# Swaps in a nanobody against Trypanosoma p22

The nanobody covered a patch of the putative p22 protein from Trypanosoma where a short stretch of strand, several helices and their connecting loops came together. All the structures and effects described here came from computation, and none was measured in a lab.

Target sequence: MRRVVASRKAICEYRLYSQVSPQGYPVTAVTPQQIRRVPFYRHRKLYDLTTRELSEEAIRDFLPPKPAVPAGWSMEHKIGSCRFDLTKTMGADDSAREDLHVVALMEPKKYEQTYRMDNGERNGEEYLVFNLFIKKHQHSGGVEFGLTSIDMELVMDSLVVHSTDREMDYSIGALGPGKTTSVGTSFGQKLNIECRRCRDYRYRGPMLNELDDDLTDEILDYLDERGVNNGFAEYMMAQAHFLEQEEYLNWLRLLKQFAT

Starting nanobody (VHH): EVQLVESGGGVVQPGGSLRLSCAASGFKRRSYSMYWYRQAAGIERELIASIYPDGRTSYVDSVKGRFTISRDNSENTMYLQMNSLRAEDTGLYYCTARKFGIRPGPGGEFDYWGQGTLVTVSS

Predicted structure:
Amino acid sequence: MRRVVASRKAICEYRLYSQVSPQGYPVTAVTPQQIRRVPFYRHRKLYDLTTRELSEEAIRDFLPPKPAVPAGWSMEHKIGSCRFDLTKTMGADDSAREDLHVVALMEPKKYEQTYRMDNGERNGEEYLVFNLFIKKHQHSGGVEFGLTSIDMELVMDSLVVHSTDREMDYSIGALGPGKTTSVGTSFGQKLNIECRRCRDYRYRGPMLNELDDDLTDEILDYLDERGVNNGFAEYMMAQAHFLEQEEYLNWLRLLKQFAT
Amino acid sequence: EVQLVESGGGVVQPGGSLRLSCAASGFKRRSYSMYWYRQAAGIERELIASIYPDGRTSYVDSVKGRFTISRDNSENTMYLQMNSLRAEDTGLYYCTARKFGIRPGPGGEFDYWGQGTLVTVSS
């Protein structure tokens, strides 16, 4: 299913040898010897189809707008990555300082069975899972919230308490680029595998629905005091949609380049 | 302890109207969404209407335009106004509620159901 997304892109410049008729990038005049080196094979239909898709995306009526980053937060995303991060530092002085770090993957999922037992109310609704890490100054470790944005609601899925900074760092590292399997390649890839194992074996807290309501209410109030609330969940979904469209356009552009 | 008590059921002719009520208690400081379910004989319970803390509502297609879910601003009572009732609307009507902000357990929002209130549409 195609999604509604906003657009603006950079086009990678590369040299074309020829037979992209009649349009395409500027045709550079070449010497007769250079003409003899031009590849004779092209994936013309793939090129035309990717070009058409790019053109259609540029004029779609319901492109998602770029959302404003919430006050006090910085958002970072590297093109080609499925990940985006938000960071915020709070506190008037070093003794009250808190560092907040959100890690999200930009692909929303469709609700099928995960959050609801009641029949069909949220069936087909999109949701976005993300993690919030909070470190307090002068404390070792910190907390990790598993959070979901669904239907403009923030849902707290889990609360993990980390006793050391290393445990925090490993848990954040396990959320890295994701799909790169790294066995037998580099030191960084071996560390990623160890981070995932450490995260998989950690006690991830109790079932939150089984906790006393006063306790869970205070935890949700704690998040709200830091701006992590339903409005933040709405922002996270909008940011994910915007970035995924940007990555989709980049993917189409790269596929078009491949087809030349 | 969360308690939900339905009332307002009865016997009505086709084309008639009924208003169901659900009194909710046991929620302390939290917003919650509320729902109406219906169970006809031999059929599993089906969700028919929802109301969220922000006032949004949702309906199954078979009742759109005929049923209206609403909530008292003091927030302890939900209503279902049922108009243009049909024979297929006959069944037990249950209310449920879901606490906002917390992932539901494996059994869903709440594992208990009241005794329901019976609506009979007889010709």

Residues are numbered sequentially along each chain, not by an antibody scheme. Each mutant was made from the current lead and compared with it, beginning with the starting nanobody.

## The CDR3 and CDR2 loops

The first mutant, R98D in CDR3, had a negative predicted effect. The swap shortened the side chain and reversed its charge, but neither the start nor the mutant could be placed reliably on the target, so no particular contact explained the loss.

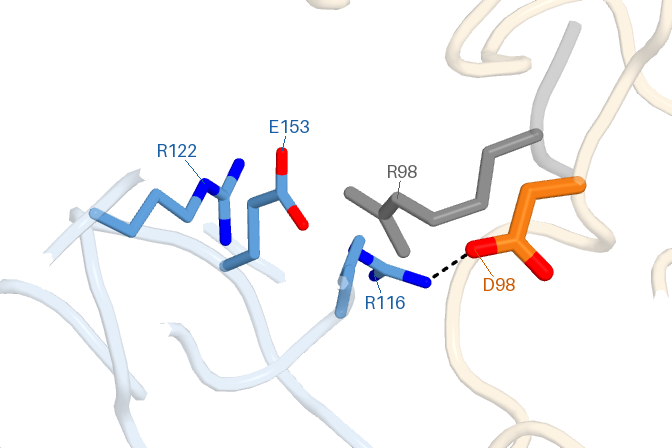
R98D near target R116, R122 and E153, with the old side chain gray, the new one orange and target residues blue. Dashes in these pictures mark polar contacts in a single prediction; the text follows the consensus of the predictions, so the two can differ.

Pairing R103L with G108T in CDR3 also came out negative. One swap removed a charge, and the other replaced a flexible glycine with a branched residue. The binding geometry remained uncertain, and their contributions could not be separated.

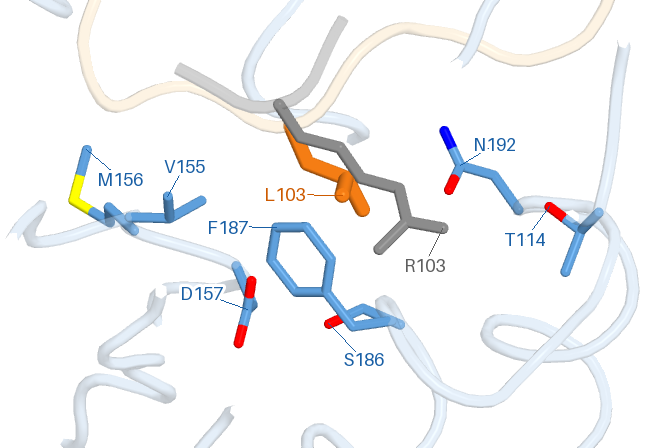
R103L with target V155, M156, D157 and F187.

For R56K in CDR2, the predicted effect was neutral, and the start remained the lead. Lysine preserved the positive charge but formed no consistent contact with the target.

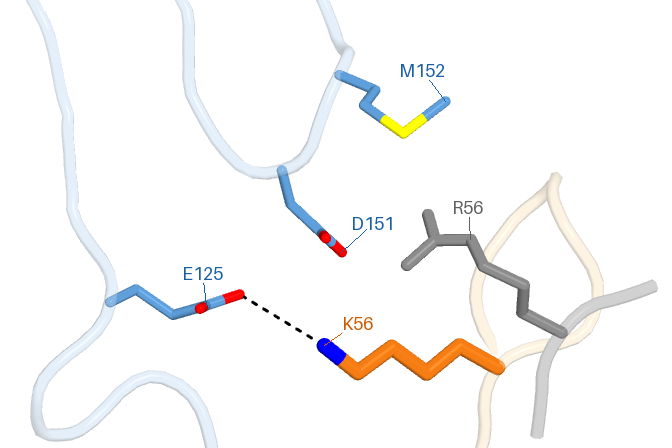
R56K with target E125, D151 and M152.

P104H in CDR3 was likewise neutral and was not kept. Replacing proline generally frees the backbone, but there was no dependable complex to show what the histidine did.

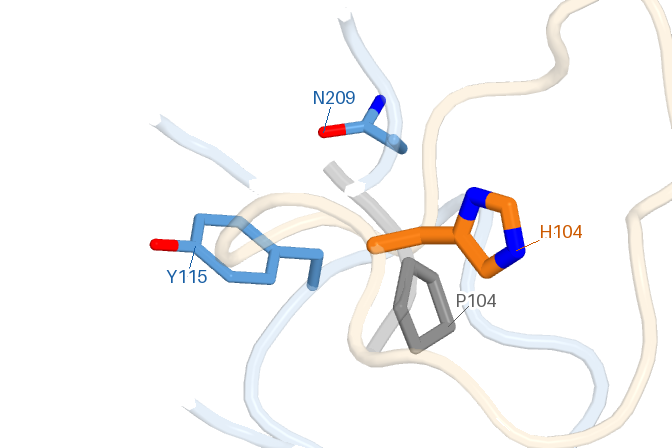
P104H with target Y115 and N209.

Next door, R103Y left the prediction essentially unchanged. Exchanging a charge for an aromatic ring did not settle the nanobody's placement, and arginine stayed.

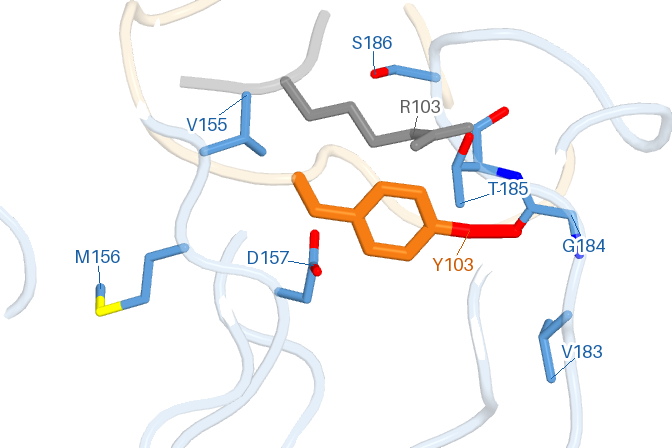
R103Y with target V155 to D157 and V183 to S186.

The predicted effect of I102Y, also in CDR3, was negative. Tyrosine is bulkier and more polar than isoleucine and may have fitted less well, although the structures were too uncertain to confirm that.

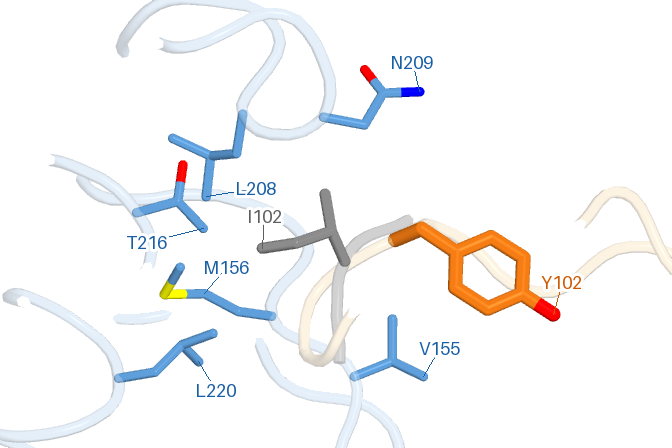
I102Y among target M156, L208, N209, T216 and L220.

Y52R in CDR2 had a large positive predicted effect. Where the tyrosine version had no well-defined position, this mutant docked with R52 hydrogen-bonded to the backbone of target loop residues D151 and M152. Arginine's long reach and hydrogen-bond donors suit exposed carbonyls, and its charge probably suited the acidic surroundings. This mutant became the current lead.

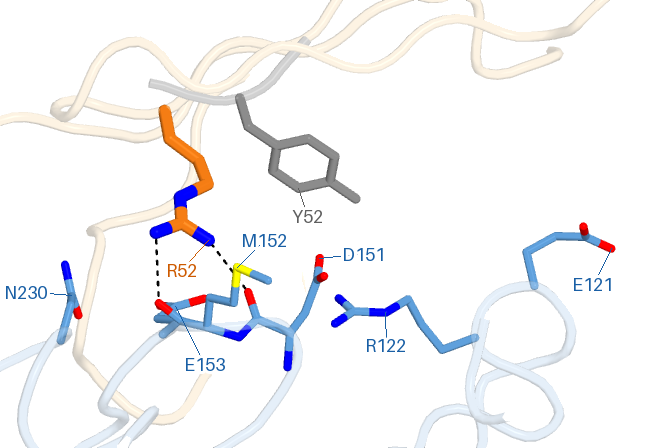
Y52R with target E121, R122, D151, M152, E153 and N230.

## CDR3 along the target's strand and helices

With I102V, the predicted effect was negative. Binder I102 had nestled against target M156 on the strand and L208, N209, T216 and L220 in the helices. Valine, just one carbon smaller, reached only L208 and N209, suggesting that it underfilled this largely hydrophobic site. Since the larger tyrosine had also lost ground, shape probably mattered as well as size.

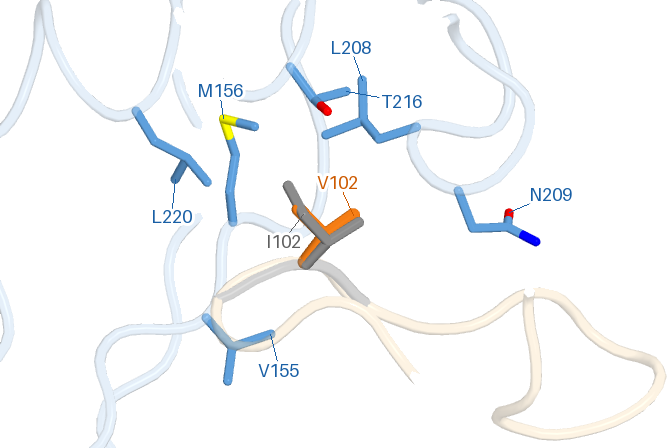
I102V among target M156, L208, N209, T216 and L220.

G101A produced a strongly negative prediction. The glycine's backbone had hydrogen-bonded to target E153 and to the backbone of M156, whereas the alanine mutant had no reliable docking position. Such a close approach to the strand may have left no room for a methyl group, or required backbone angles that favor glycine.

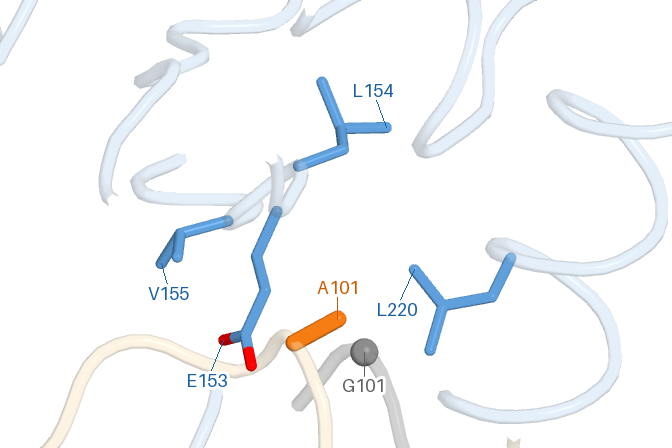
G101A with target E153, L154, V155 and L220.

At the proline in CDR3, P104N had a negative predicted effect. Proline had only grazed target R116 and N209, and asparagine just brushed N209, so the contacts explained little. Loop shape might have been involved, although histidine had been tolerated here in the poorly docked start.

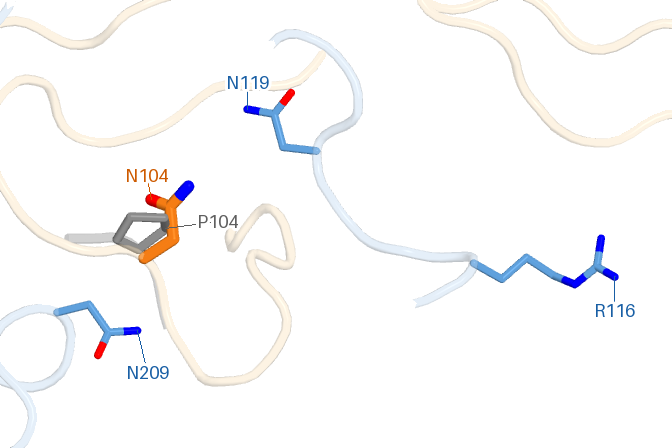
P104N with target R116, N119 and N209.

The CDR3 double mutant K99S with D111F was strongly negative. Binder K99 had formed salt bridges with target D213 and D217 and hydrogen bonds to T216 and the D213 backbone, while binder D111 had made only glancing contact with target N209. The mutant could no longer be placed with confidence. Losing the lysine from that acidic helix was a plausible cause, but neither swap was tried alone.

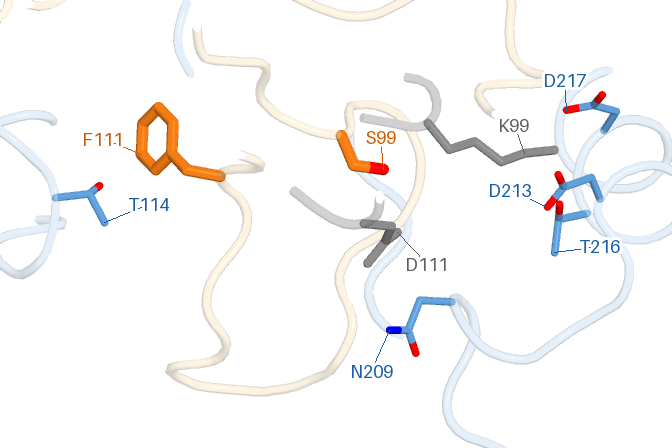
K99S and D111F with target T114, N209, D213, T216 and D217.

## CDR1 and its neighboring loops

Combining Y32K in CDR1 with R103L in CDR3 gave a negative predicted effect. In the current lead, Y32 hydrogen-bonded to target D213, while R103 paired backbone to backbone with target M156 and lay against D157 in a salt bridge. The mutant docked differently: K32 rested against target E153 and formed a salt bridge with it, and L103 only skimmed target G184. With the whole nanobody repositioned, the loss could not be assigned to either swap.

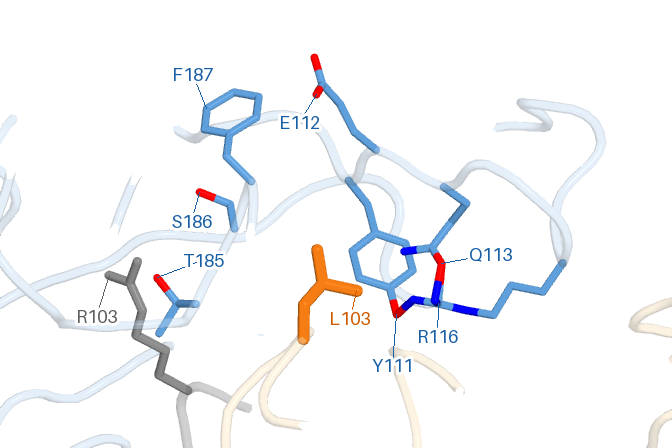
R103L, with the old binder laid onto the new pose, near target Y111 to Q113, R116 and T185 to F187.

When Y32K was paired with R52H instead, the predicted effect was neutral. K32 formed a salt bridge with target D213 in place of the tyrosine's hydrogen bond, and H52 hydrogen-bonded to target E121 rather than the D151 and M152 backbone.

As the nanobody shifted, its S50 gained a hydrogen bond to target E121. Its R56 gained a salt bridge with target D151, but left M152 and approached the like-charged R122. Binder R30 lost its salt bridge with target D217, and binder K99 its bond to the D213 backbone. These gains and losses apparently balanced, so arginine was not the only workable residue at 52, at least alongside K32. Neither swap was carried forward.

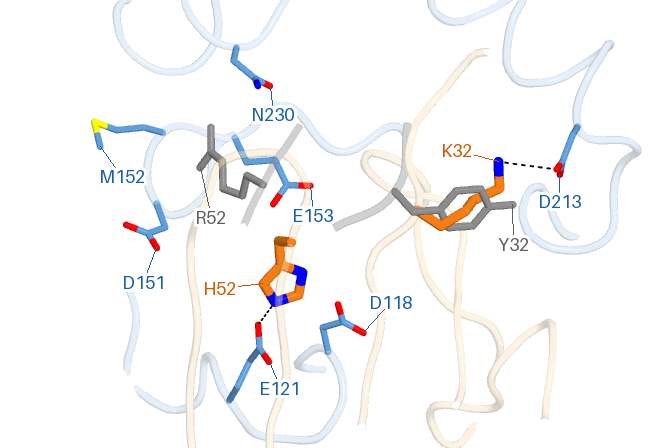
R52H and Y32K with target E121, D151, M152 and D213.

K99R together with R103T, both in CDR3, had a positive predicted effect. R99 preserved the lysine's bonds to target D213, T216 and D217. T103 gave up the salt bridge with target D157 but still lay against that residue and now hydrogen-bonded to it. It also kept the backbone pairing with target M156 and added a side-chain hydrogen bond to that backbone.

The nanobody shifted here too. Binder K28 traded its packing against target D213 for a salt bridge with D214, and binder S31 gained a hydrogen bond to target D217. Meanwhile, binder R30 and F100 came away from target L220 and N230, respectively. A short hydroxyl side chain may have suited the strand edge, but the credit belonged to the pair, and both swaps entered the current lead.

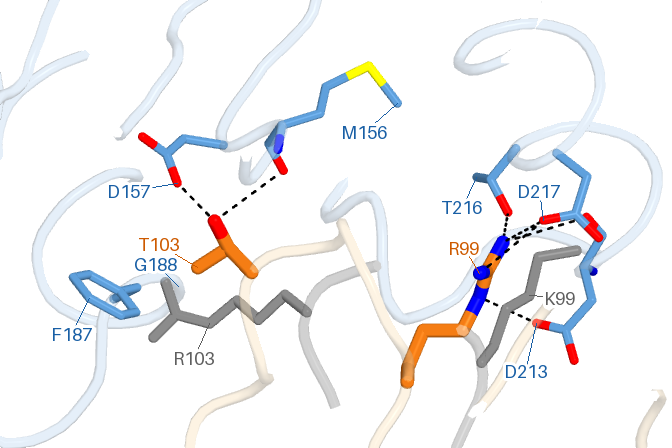
R103T and K99R with target M156, D157, D213, T216 and D217.

For R29F in CDR1, the predicted effect was positive, and the swap was kept. Neither residue consistently touched the target, so the benefit appeared indirect. Binder K28 regained its packing against target D213 and added a salt bridge with D217, binder F110 settled against target N119, and binder R30 lost a salt bridge with target D221. Phenylalanine at this position often packs into the antibody's own core, so it may have steadied CDR1.

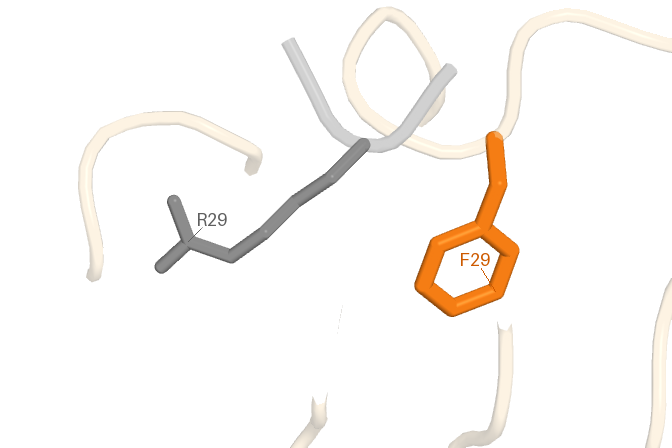
R29F, with no target residue close enough to be drawn.

## The interface as a whole

The best design of the series carried R29F, Y52R, K99R and R103T. It ranked far above the start, and its interface was predicted with moderate confidence.

Final sequence: EVQLVESGGGVVQPGGSLRLSCAASGFKFRSYSMYWYRQAAGIERELIASIRPDGRTSYVDSVKGRFTISRDNSENTMYLQMNSLRAEDTGLYYCTARRFGITPGPGGEFDYWGQGTLVTVSS

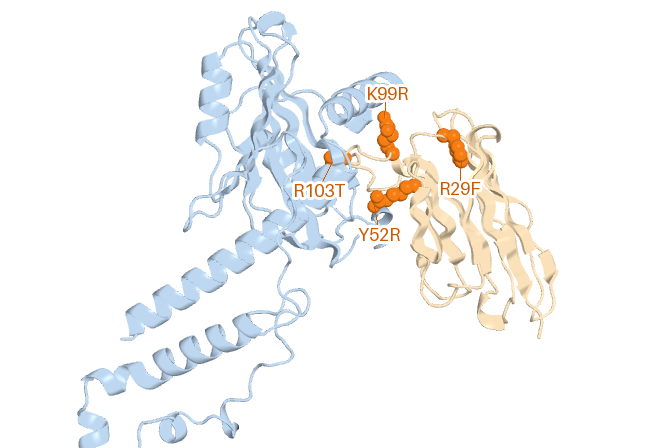
The final complex, with the target pale blue, the binder pale orange and the side chains that differ from the start as orange spheres.

The predictions favored a CDR3 lying close along the target's strand. That meant glycine at 101 for backbone bonding and isoleucine at 102 to fill the site between target M156 and the helices. Threonine at 103 was favored together with arginine at 99, where either lysine or arginine could engage target D213 and D217.

Around that core, the models favored positive charges and hydrogen-bond donors facing the target's acidic regions. Binder R52 and R56 met the target loop at D151 and M152, binder R98 paired with target E153, and binder K28, S31 and Y32 lined the acidic helix. Phenylalanine was preferred to arginine at 29, despite making no steady target contact.

The swaps to avoid, on these predictions, were alanine at 101, valine or tyrosine at 102, aspartate at 98, asparagine at 104 and a return to tyrosine at 52. Serine at 99 and leucine at 103 also warranted caution, although each was tried only alongside another swap.